# Nanobody mutations at an interface with methylenetetrahydrofolate reductase

Target, methylenetetrahydrofolate reductase from Fusobacteriales: MKNKVEAGTDFLTSQMFFDNDIFIKFKEKAEKLDIKVPLVAGIMPVTNAKQIKRIIELSKCSVPQKLDKLLEKYGDNPESMKKAGIMYASEQIIELLAYGIKGIHIYTMNKPEIAKEIMKNIEFAR

Starting nanobody, numbered sequentially along the chain: QVQLVESGGGLVQPGRSLRLSCAASGYSSGILLMAWYRQAPGKQRELVASIFASGKTKYADSVKGRFTISRDNGKNTVYLQMNSLKPEDTAVYYCNVYLEDYWGQGTQVTVSS

The two are predicted to dock like this:
């Protein structure tokens, strides 16, 4: 339970994930342990293939086949990768909202336009 | 207007300790990943340690057990506690955020008798 509670925080942040089922199982486990602090799903938009490959290596997080295919097809085209990454993150968020997850954080990389596009995409689901 | 400001380097004898700090500014939200790299003269820049917002860490084998990375998420600040320093740890140390291709001036660490 390494990501149960960081010392001094008012919320619990999961390990990085690109498969929503990982976060949903984390939420179920926290509930079984009667953890009362809010859970936050941190979403990392996959808009730069080189950067995300390094982050995946460091985190050792699993990569769904769907995301792997997007990286393979679009990773060498920065505009295509940016658009695909925005849509992937938007779909992740829409699904999490459908599961009743209320705490969602989008990790920006000082690129507010990416977050703006995602917020536009998910507006209907809020 | 992203800024990374490293500090805490210096000249120390082998076996001593140093604590490096890096403040990251210009980010509008929390930072998922912060890391320390180092570059010795004539060498490629290498990852020393990384830390995620969740607290998950990774270390280069050469520093494992001697160096400890930590962060203050409220201040977007990352630290590197370097114990049992060796001459081969001599390098310029850089912090990095999100593995971006942006590097500050770094902070020099020199370990010499």
């Amino acid at each position: 339970m390494k990501n149960k509670v960081e010392a001094g925080t008012d919320f619990l942040t999961s390990q990085m994930f690109f498969d929503n089922d990982i976060f949903i199982k984390f939420k179920e486990k926290a509930e079984k342990l009667d953890i009362k602090v809010p859970l936050v799903a941190g979403i990392m938009p996959v808009t730069n293939a080189k950067q995300i490959k390094r982050i995946i290596e460091l985190s050792k997080c699993s990569v769904p086949q769907k995301l792997d295919k997007l990286l393979e097809k679009y990773g060498d085209n920065p505009e295509s990768m940016k658009k695909a990454g925005i849509m992937y993150a938007s779909e992740q968020i829409i699904e999490l909202l459908a599961y009743g997850i209320k705490g969602i954080h989008i990790y920006t990389m000082n690129k507010p336009e990416i977050a703006k596009e995602i917020m536009k995409n998910i507006e209907f689901a809020r | 207007q992203v800024q990374l400001v490293e500090s805490g380097g210096g000249l120390v004898q082998p076996g001593r300790s140093l604590r490096l700090s890096c403040a990251a500014s210009g980010y509008s939200s929390g930072i998922l990943l912060m890391a320390w790299y180092r570059q010795a003269p004539g060498k490629q820049r290498e990852l020393v340690a990384s830390i995620f917002a969740s607290g998950k860490t990774k270390y280069a084998d050469s520093v494992k057990g001697r160096f400890t990375i930590s962060r203050d998420n409220g201040k977007n600040t990352v630290y590197l506690q370097m114990n049992s320093l060796k001459p081969e740890d001599t390098a310029v140390y850089y912090c990095n955020v999100y593995l971006e291709d942006y590097w500050g001036q770094g902070t020099q660490v020199t370990v010499s008798s």

All structures and mutation effects described here come from computational prediction, and none has been measured.

## CDR2, CDR3 and the target helix

The first variant combines Lys56→Ser and Lys58→Asn in CDR2 with Tyr98→Asn in CDR3. It outperforms the starting nanobody in silico and becomes the working design. The binder's Lys58 lay close to target Lys60, whereas neutral Asn58 removes that like-charge pairing and hydrogen-bonds to the backbone of target Leu58. Ser56 gives up the lysine's bond to target Ser59. Asn98 loses target Met44 but keeps the backbone bond to Gln51 and the contact with Met109. Framework Tyr37 also gains a bond to target Arg54. Relief of repulsion plausibly helps, though the credit cannot be divided.

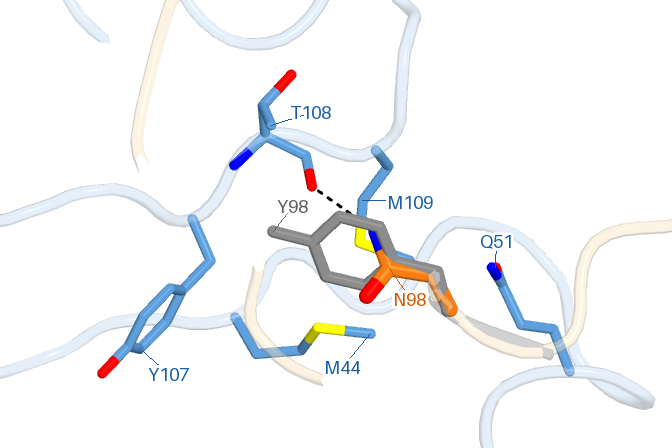
Tyr98→Asn, with the old side chain in gray, the new one in orange, and target residues including Met44, Gln51 and Met109 in blue. These views use one predicted model apiece and draw its polar contacts as dashes; the description keeps to bonds found in a majority of the models.

Ile31→Val, Ser54→Arg, Asn58→Ser and Glu100→Asn together underperform badly in silico, leaving no reliable binding geometry. Ser54 had rested against target Gln15, and a long, positive arginine might be unwelcome there, near target Lys4. Serine at 58 may also be too short to make the asparagine's bond.

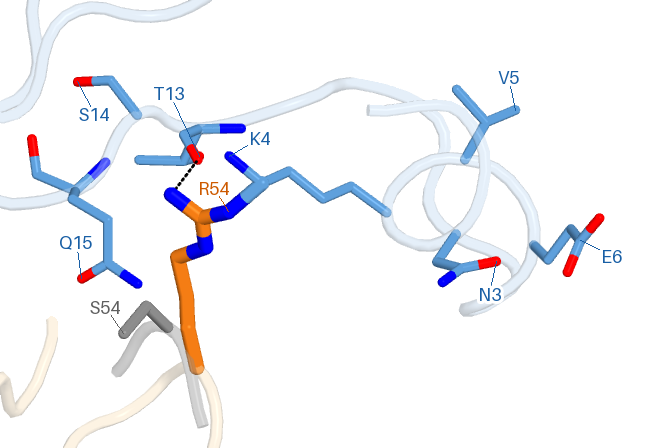
Ser54→Arg near target Lys4, Glu6 and Gln15.

## CDR1 and target residues 105 to 110

The combination of Ser29→His, Gly30→Asp, Ala53→Ser and Leu99→Ser is predicted to be helpful, and all four are carried forward. Gly30 only grazed the target. Asp30 lies against target His105 and Tyr107 and hydrogen-bonds to His105 and to both the side chain and backbone of Thr108. A carboxylate suits this cluster of hydrogen-bond donors, making it the likeliest contributor, although it is not tested alone.

His29 has no stable contact, and Ser53 remains marginal. Ser99 trades the leucine's contacts with target Ile55 and Leu58 for Gln51 while keeping Arg54, and the unchanged Ser54 gains a bond to target Gln15.

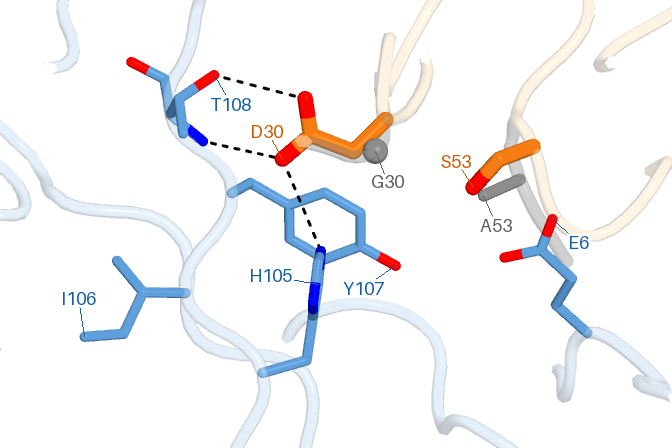
Gly30→Asp and Ala53→Ser with target Glu6, His105, Tyr107 and Thr108.

Tyr27→Phe, Ser99→Pro and Glu100→Pro are jointly predicted to be very harmful, and the nanobody can no longer be placed with confidence. Tyr27 had touched target Asn110, and Ser99 the helix at Gln51 and Arg54. Consecutive prolines restrict the backbone and could distort this short CDR3, though the lost tyrosine hydroxyl may matter too.

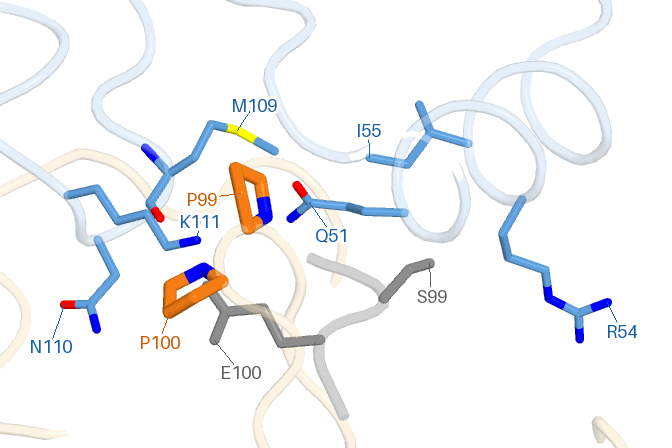
Ser99→Pro and Glu100→Pro, laid onto the earlier design's pose, near target Gln51, Arg54 and Asn110.

A variant with Ser28→Thr, Leu32→Phe, Ser54→Asn and Glu100→Asp underperforms the working design in silico. Thr28 loses the serine's hydrogen bond to target Thr108. Leu32 sat among target Met16, Met44, Ile55, Tyr107 and Met109, and the larger phenylalanine keeps all but Met109. Binder Asp30 also loosens against target His105, and Phe52 leaves target Ile55. Asn54 preserves the serine's contacts and Asp100 stays peripheral. A new salt bridge from binder Asp101 to target Arg54 apparently cannot offset the losses.

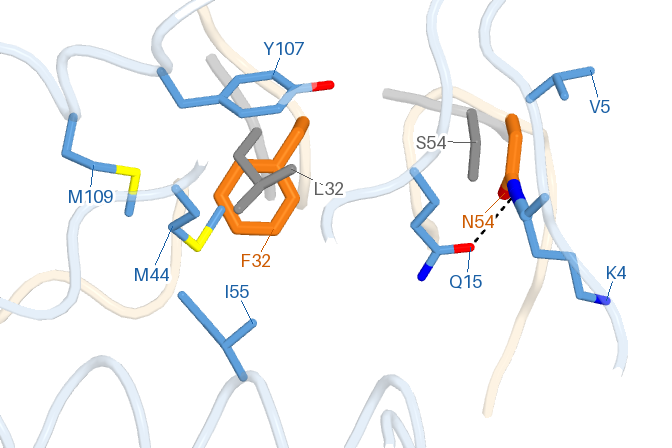
Leu32→Phe and Ser54→Asn with target Gln15, Met44, Ile55, Tyr107 and Met109.

Introducing Tyr27→Ile, Phe52→Tyr and Ser56→Asp is predicted to do severe harm, with no dependable complex to inspect. Phe52 had covered target Met16, Ile55, Leu58 and Ser59, a mostly nonpolar surface where an added hydroxyl might lack room or a partner. The other two mutations could equally be responsible.

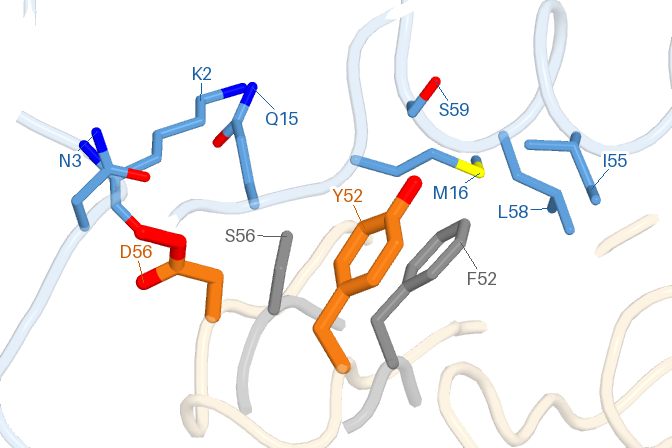
Phe52→Tyr and Ser56→Asp near target Gln15, Met16, Ile55 and Leu58.

On its own, Ser28→Thr is predicted to be harmful. The bond from position 28 to target Thr108 disappears, and neighboring Asp30 loses both its bonds to Thr108 and its contact with Tyr107. Threonine retains a hydroxyl, so the trouble is probably its extra bulk shifting CDR1. One methyl group can thus affect contacts well beyond its own.

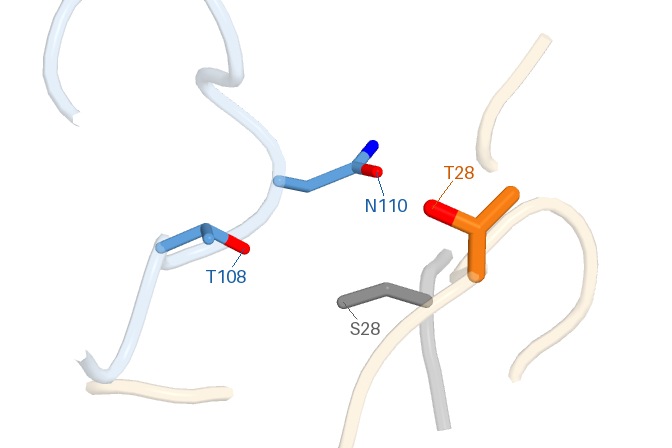
Ser28→Thr beside target Thr108 and Asn110.

## The interface rim and the neighboring loop contacts

Glu100→Asp is predicted to be harmless but brings no gain, so glutamate stays. Both acids merely brush the target around Gln51, consistent with a peripheral position. Elsewhere, binder Asp101 gains a salt bridge to target Lys50 and Ser54 loses its bond to target Gln15, with no clear net effect.

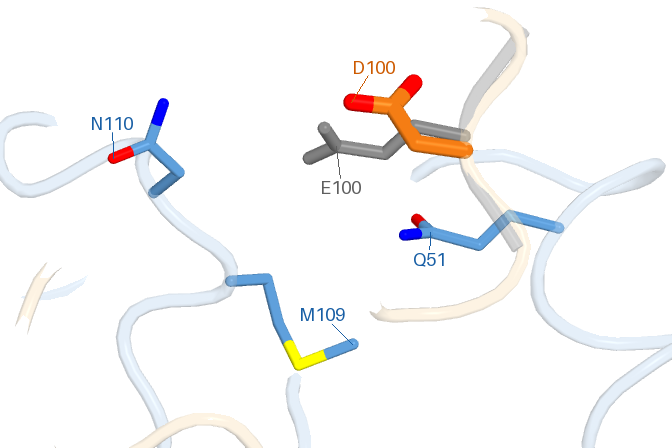
Glu100→Asp near target Gln51, Met109 and Asn110.

With Asp30→Tyr, Phe52→Leu and Ser53→Ala, the nanobody underperforms by a wide margin in silico. Tyr30 makes none of the aspartate's hydrogen bonds and only skims target Tyr107. Leu52 retains target Ser59 but loses Met16, Ile55 and Leu58, while Ala53 has no lasting contact. Weakening a polar anchor and a hydrophobic one together probably explains the drop.

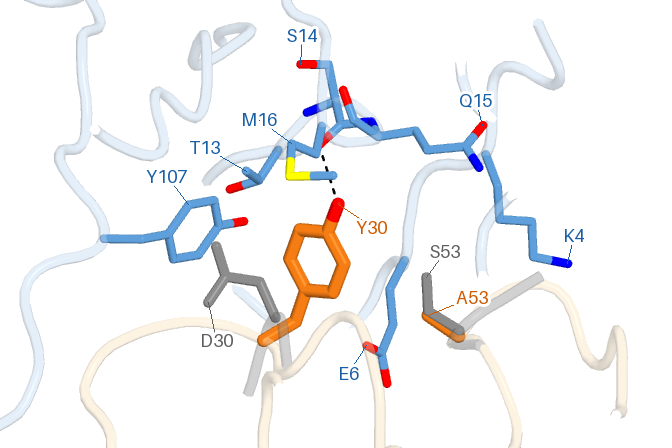
Asp30→Tyr and Ser53→Ala, with the old binder laid onto the new pose, near target Glu6, Gln15 and Tyr107.

Ser54→Ala performs on a par with the working design in silico and is not adopted. Removing the hydroxyl eliminates the bond to target Gln15, and the contact with Lys4 goes too. These interactions seem dispensable, perhaps because water can replace an exposed hydrogen-bond partner at little cost.

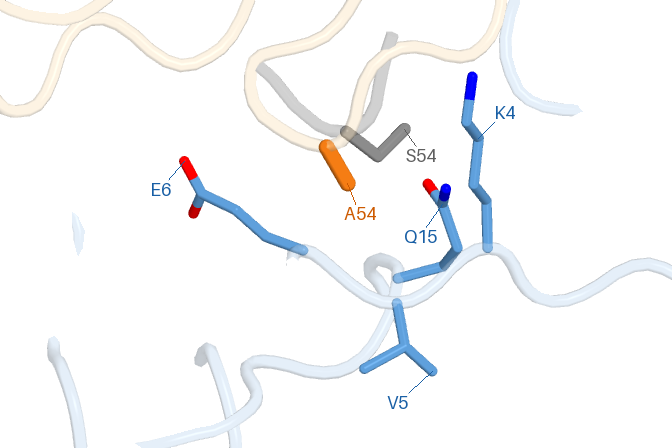
Ser54→Ala beside target Lys4 and Gln15.

The prediction for Ser99→Thr is neutral, and serine is retained. Threonine stays against target Arg54 while losing Gln51. This site evidently has room for the extra methyl group that position 28 tolerates poorly.

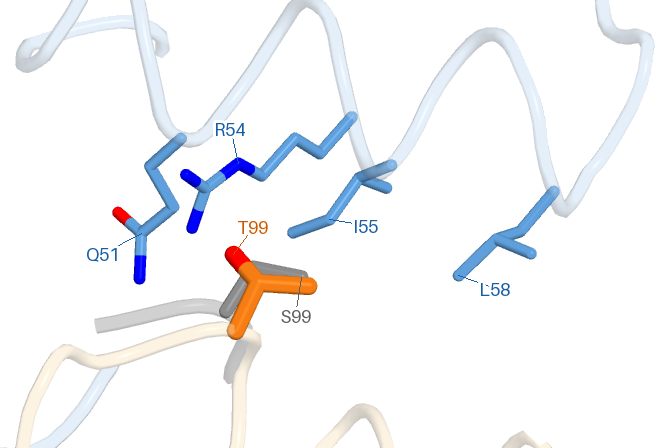
Ser99→Thr facing target Gln51, Arg54, Ile55 and Leu58.

Gly26→Arg, Asp30→Ser, Ser54→Thr and Asp101→Ser prove strongly harmful in prediction. Ser30 keeps the bond to target His105 but loses those to Thr108, and binder Leu32 loses target Met44 and Met109. Arg26 and Ser101 find no consistent partner. Thr54 adds a contact with target Val5, and Tyr27 gains a bond to the backbone of target Asn110, but these appear a poor exchange for CDR1's central contacts.

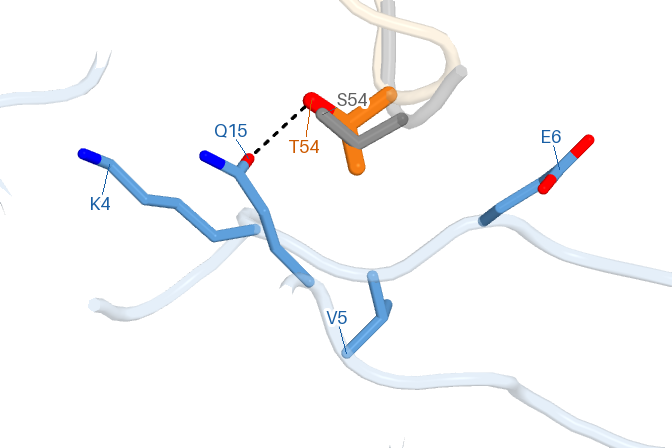
Ser54→Thr with target Lys4, Val5 and Gln15.

The single mutation Ser28→His underperforms in silico. His28 makes no persistent contact, and although binder His29 now touches target Thr108, Asp30 loses the same Thr108 bonds and Tyr107 contact as it does with Ser28→Thr alone. Two different replacements with the same consequence suggest that serine helps hold this loop in place.

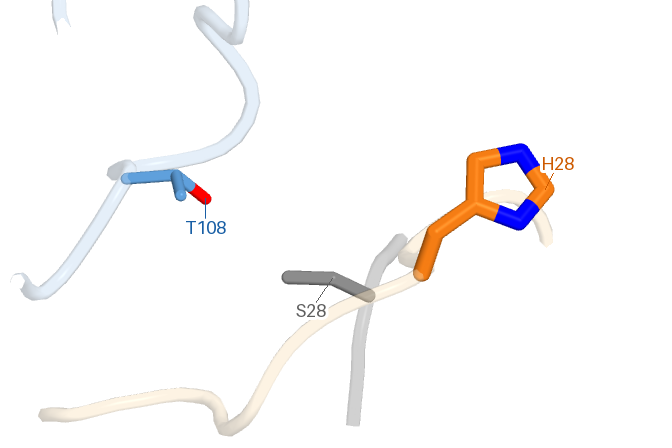
Ser28→His near target Thr108.

## The hydrophobic patch and its borders

Combining Gly26→Asn, Phe52→Thr, Ser53→Asn and Asn58→Met is predicted to be very harmful. Thr52 reaches only target Ser59, leaving the nonpolar surface that the ring covered. Met58 still touches target Leu58 but loses the backbone bond, and Asn26 stays clear of the target. Binder Asp30 also loses its bonds to target Thr108, and Leu32 its contact with target Ile55. Asn53 bonds to target Tyr107, and binder Leu33 and Leu47 gain helix contacts, apparently without compensating.

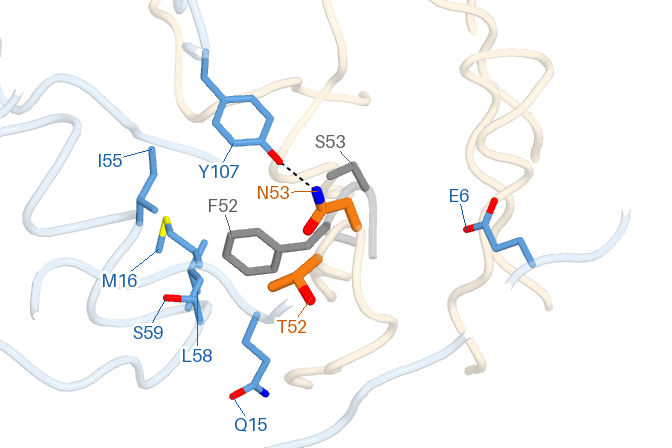
Phe52→Thr and Ser53→Asn with target Met16, Ile55, Leu58, Ser59 and Tyr107.

The set Phe52→Tyr, Ser54→Thr, Ser56→Glu and Asn98→Leu greatly underperforms in silico and yields no trustworthy arrangement. It alters both the ring on the nonpolar patch and the asparagine beside target Gln51 and Met109. Tyrosine at 52 is again a suspect, but both variants containing it also put an acid at 56, so their effects cannot be separated.

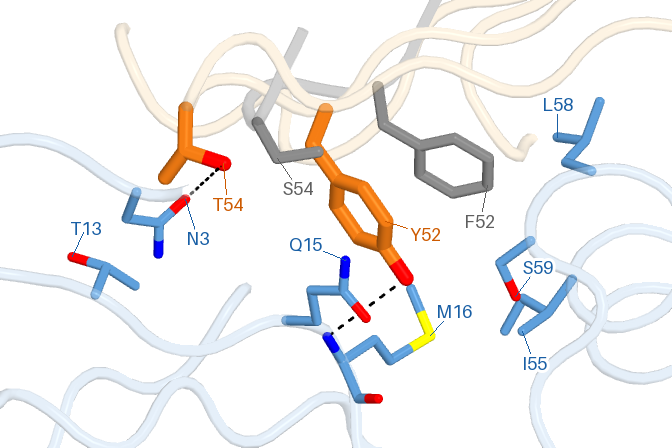
Phe52→Tyr and Ser54→Thr near target Gln15, Met16, Ile55 and Leu58.

Leu32→Gly, Ser53→Asn, Asn98→Phe and Ser99→Val are together predicted to cause major harm, and the binding mode becomes uncertain. Glycine removes the whole side chain that sat among the target's methionines, Ile55 and Tyr107, probably leaving a cavity and a more flexible loop. Larger nonpolar residues at 98 and 99 do not rescue the variant, and their own effects are unknown.

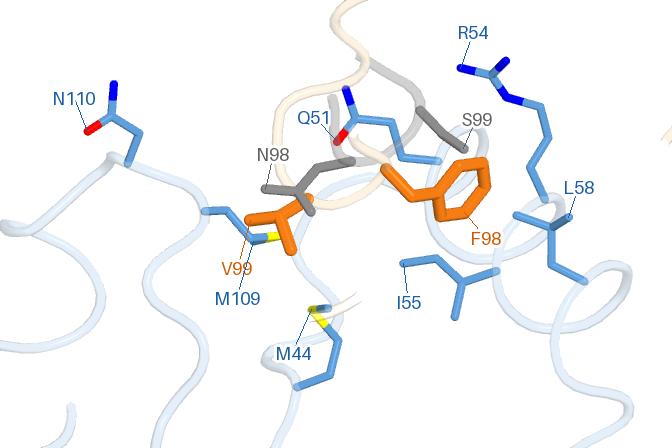
Asn98→Phe and Ser99→Val near target Met44, Gln51, Arg54 and Met109.

Leu33→Val is predicted to be helpful and joins the working design. Leucine rested against target Leu58, whereas valine only brushes Ile55 and Leu58. Its neighbors move in: binder Leu47 and Ser50 now meet target Leu58, and Ser99 reaches target Ile55. The gain comes despite Ser54 losing target Lys4 and Gln15, and Asn58 loosening against target Leu58. The shorter side chain probably lets the helix settle better against the surrounding nanobody surface.

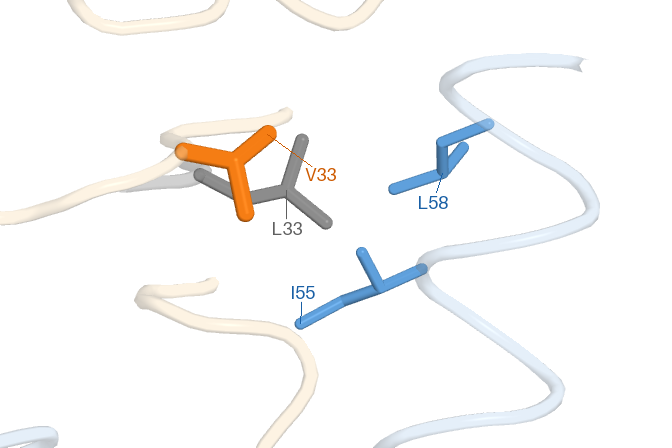
Leu33→Val facing target Ile55 and Leu58.

Asp30→Asn, Ser53→Arg and Ser56→Asp underperform heavily in silico. Asn30 resembles aspartate in shape, yet it only touches target His105 and makes none of the former hydrogen bonds. Ser53 bonds to target Tyr107 in the working design, and Arg53 exchanges that for a glancing contact with Glu6. Asp56 does reach target Lys4. The losses suggest that charge matters at 30, although the arginine could also be displacing the loops.

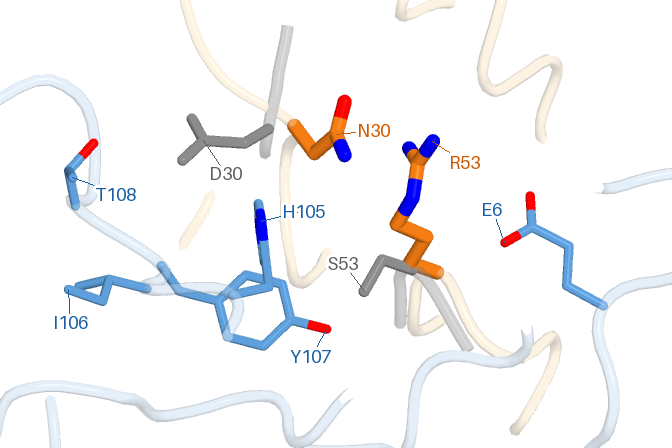
Asp30→Asn and Ser53→Arg with target Glu6, His105, Tyr107 and Thr108.

## The complex as a whole

The best design carries Ser29→His, Gly30→Asp, Leu33→Val, Ala53→Ser, Lys56→Ser, Lys58→Asn, Tyr98→Asn and Leu99→Ser. It far outperforms the starting nanobody in silico, with a confidently predicted interface.

Final nanobody: QVQLVESGGGLVQPGRSLRLSCAASGYSHDILVMAWYRQAPGKQRELVASIFSSGSTNYADSVKGRFTISRDNGKNTVYLQMNSLKPEDTAVYYCNVNSEDYWGQGTQVTVSS

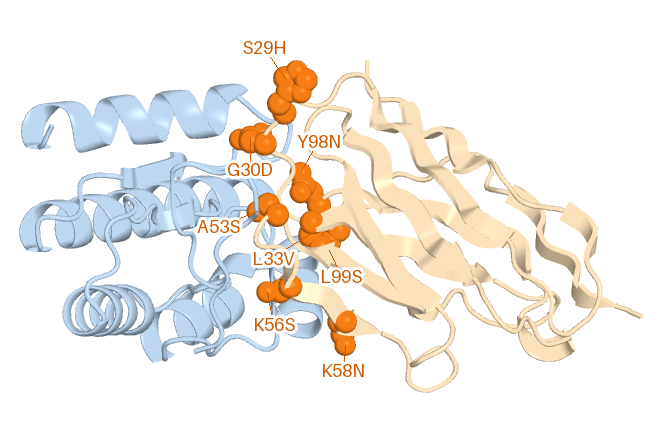
The whole final complex, with the target in pale blue, the binder in pale orange and side chains that differ from the start as orange spheres.

The predictions favor a polar anchor beside a hydrophobic center. Binder Asp30 supplies the anchor at target His105 and Thr108, apparently supported by Ser28. Leu32 and Phe52 cover the nonpolar surface formed by target Met16, Met44, Ile55, Leu58, Tyr107 and Met109. Every variant replacing Asp30, Leu32 or Phe52 fares worse, although each carries other mutations too.

Along the target helix, the predictions favor modest side chains: valine at binder position 33, serine or threonine at 99 and, less certainly, asparagine at 98. A neutral residue at binder position 58 avoids the positive charge of target Lys60. Tyr27 and Ser53 add contacts with target Asn110 and Tyr107, while positions 54 and 100 accept conservative changes.

The best-supported thing to avoid is extra bulk at 28. Prolines in CDR3, arginine at 53 or 54 and acids at 56 are also suspect, though only from combined mutations. Above all, the predictions disfavor gaining contacts at the rim at the expense of Asp30's hydrogen bonds or the fit of Leu32 and Phe52.